# Mutating a nanobody against a cofilin-type actin-binding protein

A surface that mixes charges with hydrocarbon poses a chemical problem: a binder must cover the nonpolar parts while replacing the water it strips from the charged ones. Here a nanobody faces such a site, made largely of helix and loop, on a eukaryotic cofilin/tropomyosin-type actin-binding protein. All structures and binding effects described here are predicted, not measured.

Target sequence: MDIGIKVSDEVVQLWNELKIGKKYRWVIFTFSANLKEIIVEKKGEKDASYSSFLDELPPKDVRYAIYDYDFPMEDGTVRNKIVFVIWAPDVAPARRKMIITGSKVSLKNALPGVSVELQANDDADISEENMKTRCMKDVK

Starting nanobody: QVQLVESGGALVQPGGSLRLSCAASGFTVSDYNVRWYRQAPGKEREWVAGMRYLSGITSYEDSVKGRFTISRDDARNTVYLQMNSLKPEDTAVYYCNVWGTIDYWGQGTQVTVSS

Here is the predicted structure of the unmutated complex.
């Protein structure tokens, strides 16, 4: 496996549009067919539901994602976390899981300011309840 | 040969109900994610509902949540969409989709909700 898998310019562009521009609810990244780049596959508009994000995760393959998650607190305030998701379902091919694991650091270095990471190996791991719980643990 | 055949689309009055069916042959639907999409005239196809491979977790677009139910009958290799409390804005061609290692679509069935 070539450890030189590069992060495409479009990934960085969509990261900035999500983080700074507040334009997207989520963005999904995949590997190019030749395995030379991490590329943008799909994006969710700001009004996209969590369910629509879950529906876009392939059941038998790996993906990275960034998710701009808003959640209510008991005191009525709404908090926000941008979550870096590693979708690597247990049923995905072993080679695909190795590639996504091996490229994680390179991708994270291109996405400065990500504070919450979620590793998901099945649908239970990526449930909205688990996303919220993970984000709530990061609140001071 | 792989086929997805939707049926059950009809003209109904607001507040009515319909059950759409999507019969599959040539593969086993429980091996994949199954989804329903719809396309109204002049609009892009939009996701309506999904059922996930293995977990069976169902999910719905906000505008149909509580009114529509996706289900699967493994013995018949068939996916359903139960649509209750139908509204004129639900008028569309409804498509069944099977997704995972494949991305296969049915031909669609017309649902029209009108007084």
């Amino acid at each position: 496996m070539d450890i030189g898998i590069k992060v495409s310019d479009e990934v960085v562009q969509l990261w900035n549009e999500l983080k700074i521009g507040k334009k997207y609810r989520w963005v999904i990244f995949t590997f190019s067919a030749n395995l030379k780049e991490i590329i943008v596959e799909k994006k969710g508009e700001k009004d996209a539901s969590y369910s629509s994000f879950l529906d876009e995760l392939p059941p038998k393959d790996v993906r990275y994602a960034i998710y701009d998650y808003d959640f209510p607190m008991e005191d009525g305030t709404v908090r926000n976390k941008i979550v870096f998701v590693i979708w690597a379902p247990d049923v995905a091919p072993a080679r695909r899981k190795m590639i996504i694991t091996g490229s994680k650091v390179s991708l994270k270095n291109a996405l400065p300011g990500v504070s919450v990471e979620l590793q998901a190996n099945d649908d239970a791991d990526i449930s909205e309840e688990n996303m919220k719980t993970r984000c709530m643990k990061d609140v001071k | 040969q792989v086929q997805l055949v939707e049926s059950g689309g009809a003209l109904v009055q607001p507040g009515g109900s319909l059950r759409l069916s999507c019969a599959a042959s040539g593969f086993t639907v429980s091996d994949y994610n199954v989804r329903w999409y719809r396309q109204a005239p002049g609009k892009e196809r939009e996701w309506v509902a999904g059922m996930r491979y293995l977990s069976g977790i169902t999910s719905y677009e906000d505008s149909v949540k509580g009114r529509f139910t996706i289900s699967r009958d493994d013995a018949r290799n068939t996916v359903y969409l139960q649509m209750n409390s139908l509204k004129p804005e639900d008028t569309a061609v409804y498509y069944c989709n099977v997704w995972g290692t494949i991305d296969y679509w049915g031909q669609g069935t017309q649902v029209t909700v009108s007084s």

Numbering runs sequentially along each chain, not by an antibody scheme.

In the starting model, the binder's Arg35 and Trp47 meet target Asp55, and its Arg52 and Ser55 meet target Asp123. Binder Asn33, Tyr53 and Trp99 gather around target Pro59. Each candidate is made from, and compared with, the best design so far.

## G50F/R52Y

Q: What do two aromatic rings do in CDR2?

A: Predicted affinity decreases sharply. Binder Gly50 only grazes target Asp55, but Arg52 forms a salt bridge with target Asp123 and hydrogen bonds to the backbone of target Leu54 and Leu57. The candidate has no reliable pose, so lost charge and added bulk are only possible explanations.

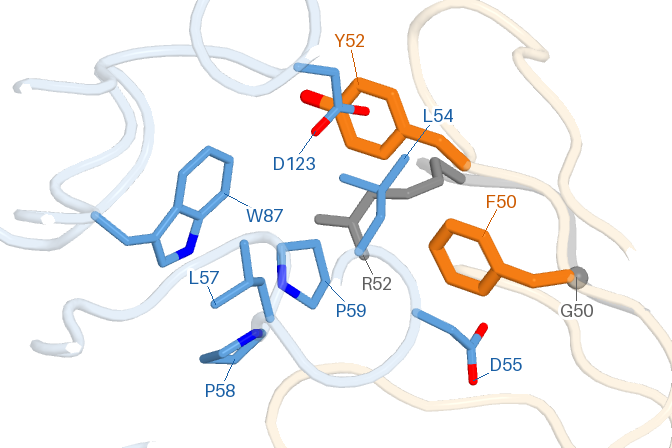
G50F/R52Y overlaid on the earlier pose near target Leu54, Asp55 and Asp123, with old side chains gray, new ones orange and target residues blue. These views use one predicted model apiece and draw its polar contacts as dashes; the text follows the consensus of the predictions, so the two can differ.

## N33Y/S55K

Q: How do tyrosine in CDR1 and lysine in CDR2 fare?

A: The candidate ranks far lower. Binder Asn33 rests against target Pro59, and Ser55 hydrogen bonds to target Asp123. Both replacements are larger and may crowd the site, though the resulting pose is uncertain.

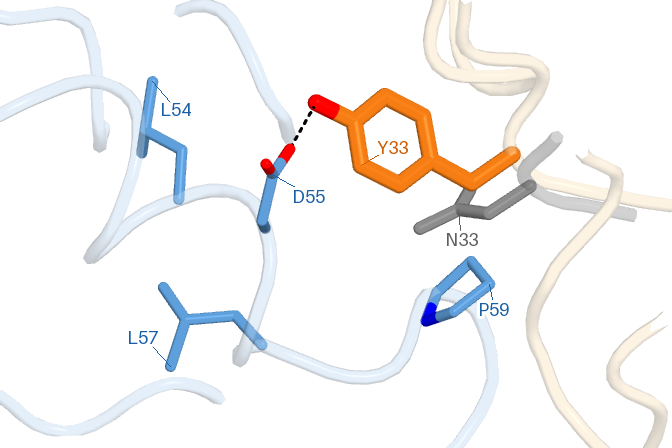
N33Y with target Leu54, Asp55, Leu57 and Pro59.

## R52H/L54F

Q: What about histidine and phenylalanine in CDR2?

A: Predicted binding is greatly reduced, and no dependable pose emerges. Binder Leu54 only brushes target Val91, whereas Arg52 has several partners. Histidine, shorter and mostly neutral, probably cannot replace arginine's bonds, but phenylalanine may share the blame.

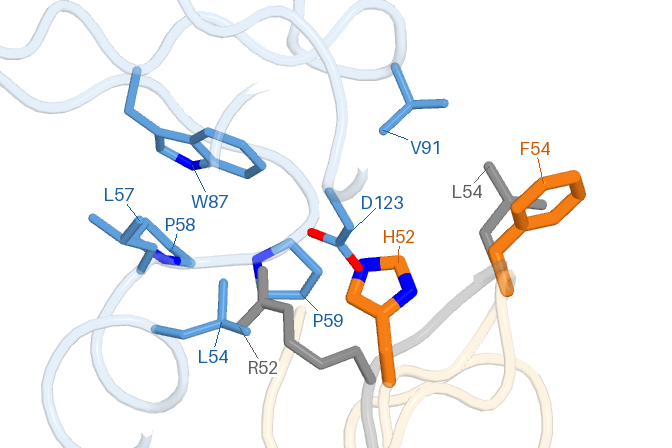
R52H/L54F overlaid on the earlier pose near target Leu54, Val91 and Asp123.

## T101I

Q: What happens when a CDR3 threonine becomes isoleucine?

A: Predicted affinity decreases steeply. Binder Thr101 has no consistent target contact, and the candidate cannot be placed with confidence, so contacts do not explain the result.

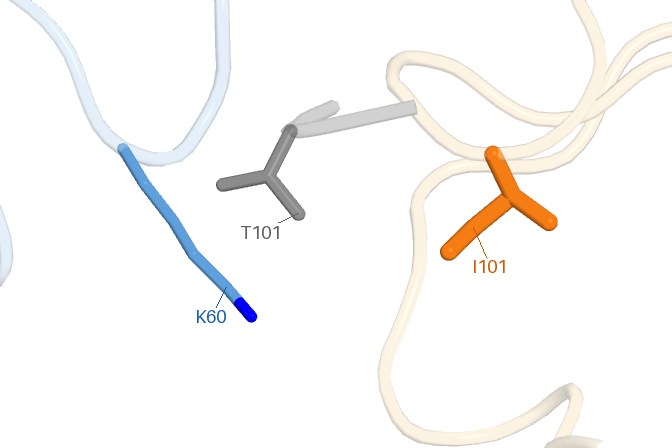
T101I overlaid on the earlier pose near target Lys60.

## D31N/Y53F

Q: What follows from removing a charge and a hydroxyl?

A: This pair ranks much lower, with an unresolved pose. Binder Asp31 makes a backbone hydrogen bond to target Lys60, and Tyr53 lies against target Pro59 and Lys60. Both contacts could in principle survive, so the charge or the hydroxyl may matter in less direct ways.

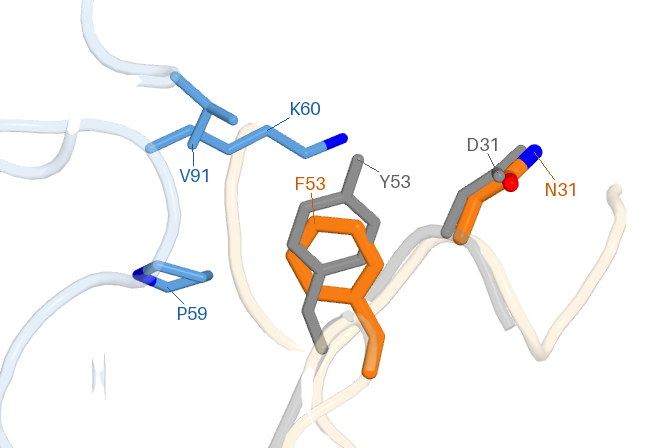
D31N/Y53F overlaid on the earlier pose near target Pro59, Lys60 and Val91.

## L54P/I57M

Q: How does CDR2 respond to proline and methionine?

A: Predicted binding is improved, and both mutations are kept. Binder Met57 settles against target Asp123, which isoleucine only skimmed. Binder Pro54 gives up leucine's faint contact with target Val91, and Arg52 loses its side-on contact with target Leu54. Methionine's reach or proline's stiffening of the loop could be responsible.

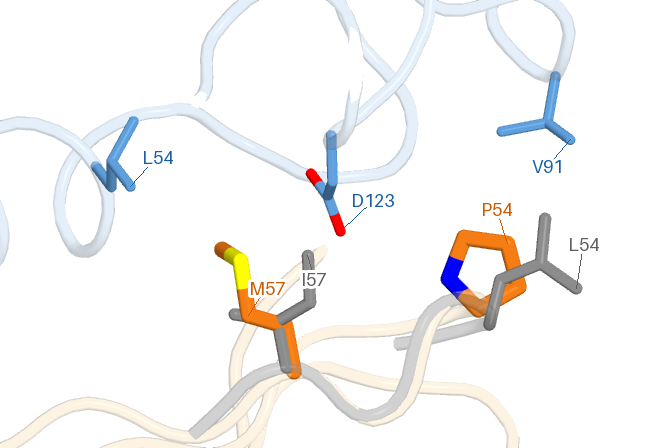
L54P/I57M with target Leu54, Val91 and Asp123.

## R35Y/Y53M

Q: What if binder Arg35 becomes tyrosine and Tyr53 methionine?

A: A large decrease in predicted affinity follows. Tyrosine cannot reproduce Arg35's salt bridge with target Asp55, and methionine lacks the ring that covers target Pro59 and Lys60. Without a trustworthy pose, either loss remains a plausible cause.

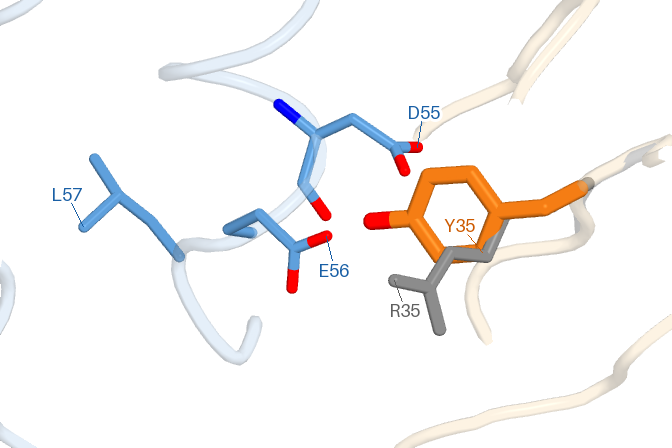
R35Y overlaid on the earlier pose near target Asp55, Glu56 and Leu57.

## R52K/G100P

Q: What comes of lysine in CDR2 and proline in CDR3?

A: The candidate ranks far lower and finds no convincing pose. Lysine keeps binder Arg52's charge but lacks the broad guanidinium group suited to bonding with target Asp123 and the backbone at once. Proline may also distort CDR3, where Gly100 sits lightly against target Pro59.

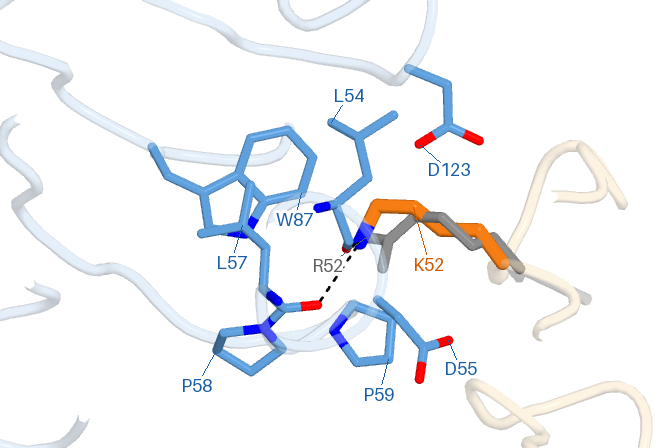
R52K with target Leu54, Asp55, Leu57 and Asp123.

## M57L/T101D

Q: How do leucine in CDR2 and aspartate in CDR3 perform?

A: Predicted affinity increases, making this the best design so far. Binder Leu57 only grazes target Leu54 and Asp123, loosening methionine's contact with the latter. Binder Thr101, by now resting against target Lys60, gives way to an aspartate that hardly reaches it. These lighter contacts do not explain the gain, though longer-range attraction to the lysine might contribute.

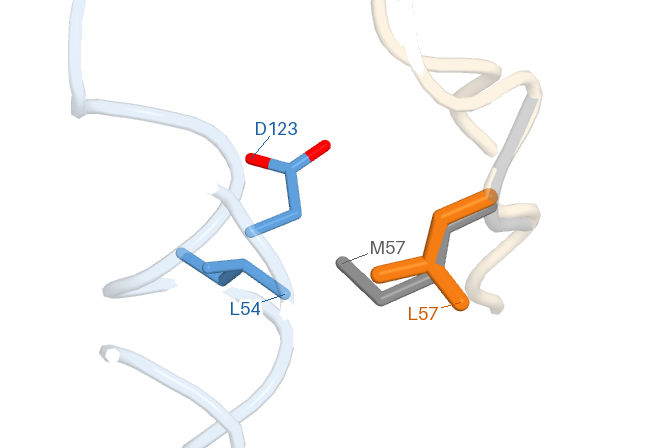
M57L with target Leu54 and Asp123.

## Y53A/L57F

Q: What if CDR2 loses one ring and gains another?

A: Predicted binding is strongly reduced. Binder Tyr53 covers target Pro59, Lys60 and Val91, whereas alanine merely skims Pro59 and Asp123. Binder Phe57 makes only faint contact with target Leu54, and Asp31 loses its backbone hydrogen bond to target Lys60. The missing tyrosine is a likely, but not isolated, cause.

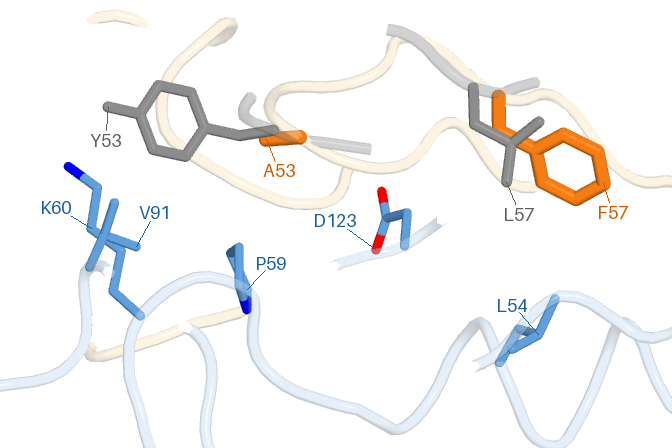
Y53A/L57F with target Leu54, Pro59, Lys60, Val91 and Asp123.

## N33D

Q: What does swapping an amide for an acid do in CDR1?

A: It ranks much lower. Binder Asp33 touches target Pro59 just as asparagine does. Since the shapes are similar, the likely cost is burying a negative charge against a nonpolar ring.

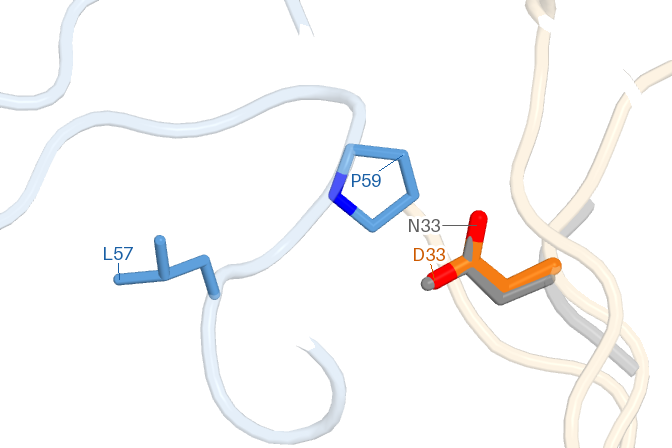
N33D with target Leu57 and Pro59.

## G50A/Y53L

Q: How do two aliphatic replacements in CDR2 fare?

A: Predicted affinity decreases greatly, and the pose is in doubt. Alanine adds a methyl group where binder Gly50 approaches target Asp55. Leucine may cover target Pro59, Lys60 and Val91 less well than the flat ring of binder Tyr53.

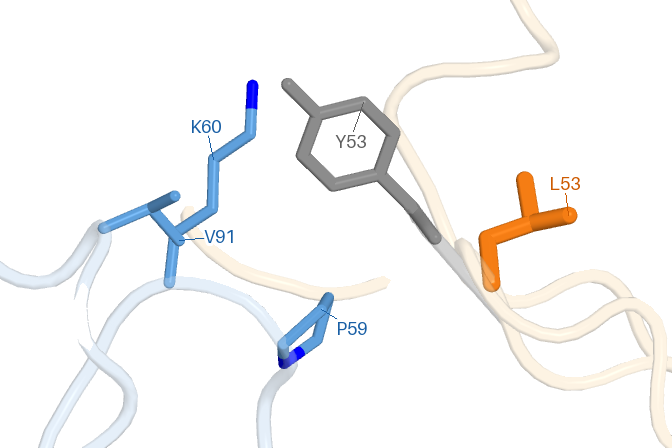
Y53L with target Pro59, Lys60 and Val91.

## N33G/L57P

Q: What happens with glycine in CDR1 and proline in CDR2?

A: Predicted binding is much reduced, with no settled pose. Glycine removes the binder side chain beside target Pro59, while proline replaces a leucine at the edge of target Leu54 and Asp123. Either could disturb its loop's shape.

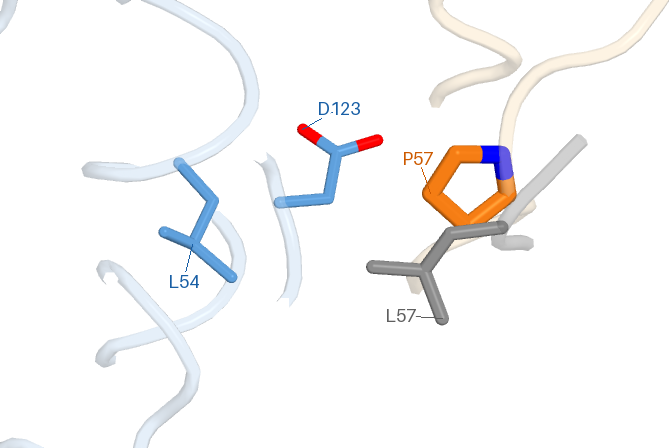
L57P with target Leu54 and Asp123.

## S59L

Q: What does leucine do in place of binder Ser59?

A: The candidate ranks higher and is carried forward. Serine only brushes target Ser51, while leucine lies across Ser51, Leu54 and Asp55, probably burying more nonpolar surface. Target Asp55 also switches its salt bridge from binder Arg35 to Arg52.

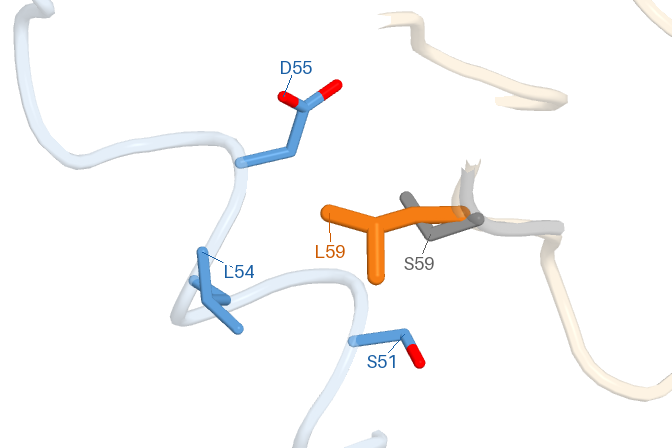
S59L with target Ser51, Leu54 and Asp55.

## N33S

Q: How does serine compare with asparagine in CDR1?

A: Predicted binding is essentially unchanged, and Asn33 stays. Binder Ser33 still meets target Pro59, and Tyr53 gains a contact with target Val91. A small, neutral polar side chain seems sufficient here.

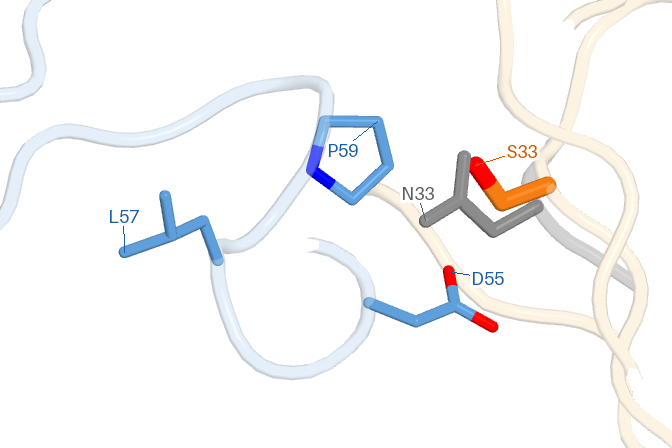
N33S with target Asp55, Leu57 and Pro59.

## Y32Q/R52W

Q: What about glutamine in CDR1 and tryptophan in CDR2?

A: Predicted affinity decreases sharply, and the placement is unreliable. Binder Tyr32 leans on target Lys60, and Arg52 now forms salt bridges with both target Asp55 and Asp123. Tryptophan can make neither bridge, though losing the tyrosine ring may also count.

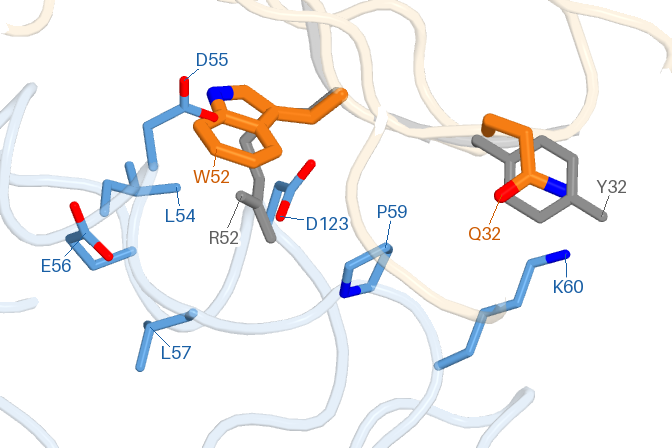
Y32Q/R52W overlaid on the earlier pose near target Asp55, Lys60 and Asp123.

## L54P/I57L/S59L/T101D

The best design overall carries these four mutations. It ranks far higher than the start, and its interface is modelled with confidence.

Final nanobody: QVQLVESGGALVQPGGSLRLSCAASGFTVSDYNVRWYRQAPGKEREWVAGMRYPSGLTLYEDSVKGRFTISRDDARNTVYLQMNSLKPEDTAVYYCNVWGDIDYWGQGTQVTVSS

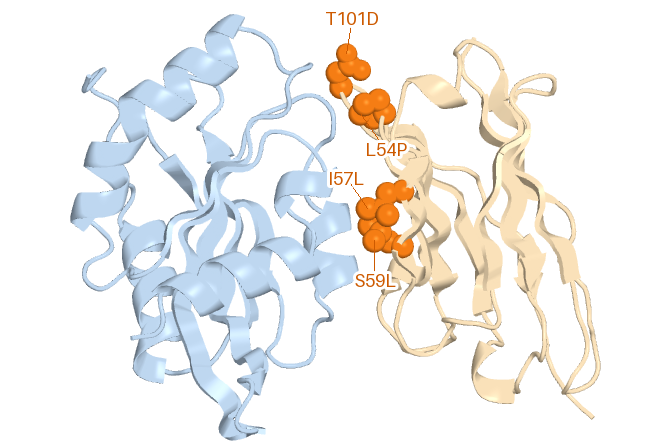
The final complex, with the target pale blue, the binder pale orange and side chains that differ from the start as orange spheres.

## What this target wants

The predictions favor arginine at binder position 52, bonding to target Asp55, Asp123 and the backbone of Leu54 and Leu57. Binder Ser55 adds a hydrogen bond to Asp123, and Trp47 one to Asp55. Binder Arg35 also touches Asp55, although it sits near the like charge of target Lys42.

Around target Pro59 and Lys60, the models feature binder aromatics Tyr32, Tyr53 and Trp99, with a backbone hydrogen bond from Asp31. Binder position 33 suits neutral asparagine or serine. Leucine at binder position 59 gives the only predicted gain traced to one mutation, joining binder Leu57 against target Leu54. Binder Pro54 and Asp101 each arrive with another mutation, so their own value is unknown.

The predictions disfavor aspartate at binder position 33 and isoleucine at 101. Every candidate replacing binder Gly50, Arg52 or Tyr53 also ranks far lower, so these are best retained, although each was only changed as part of a pair.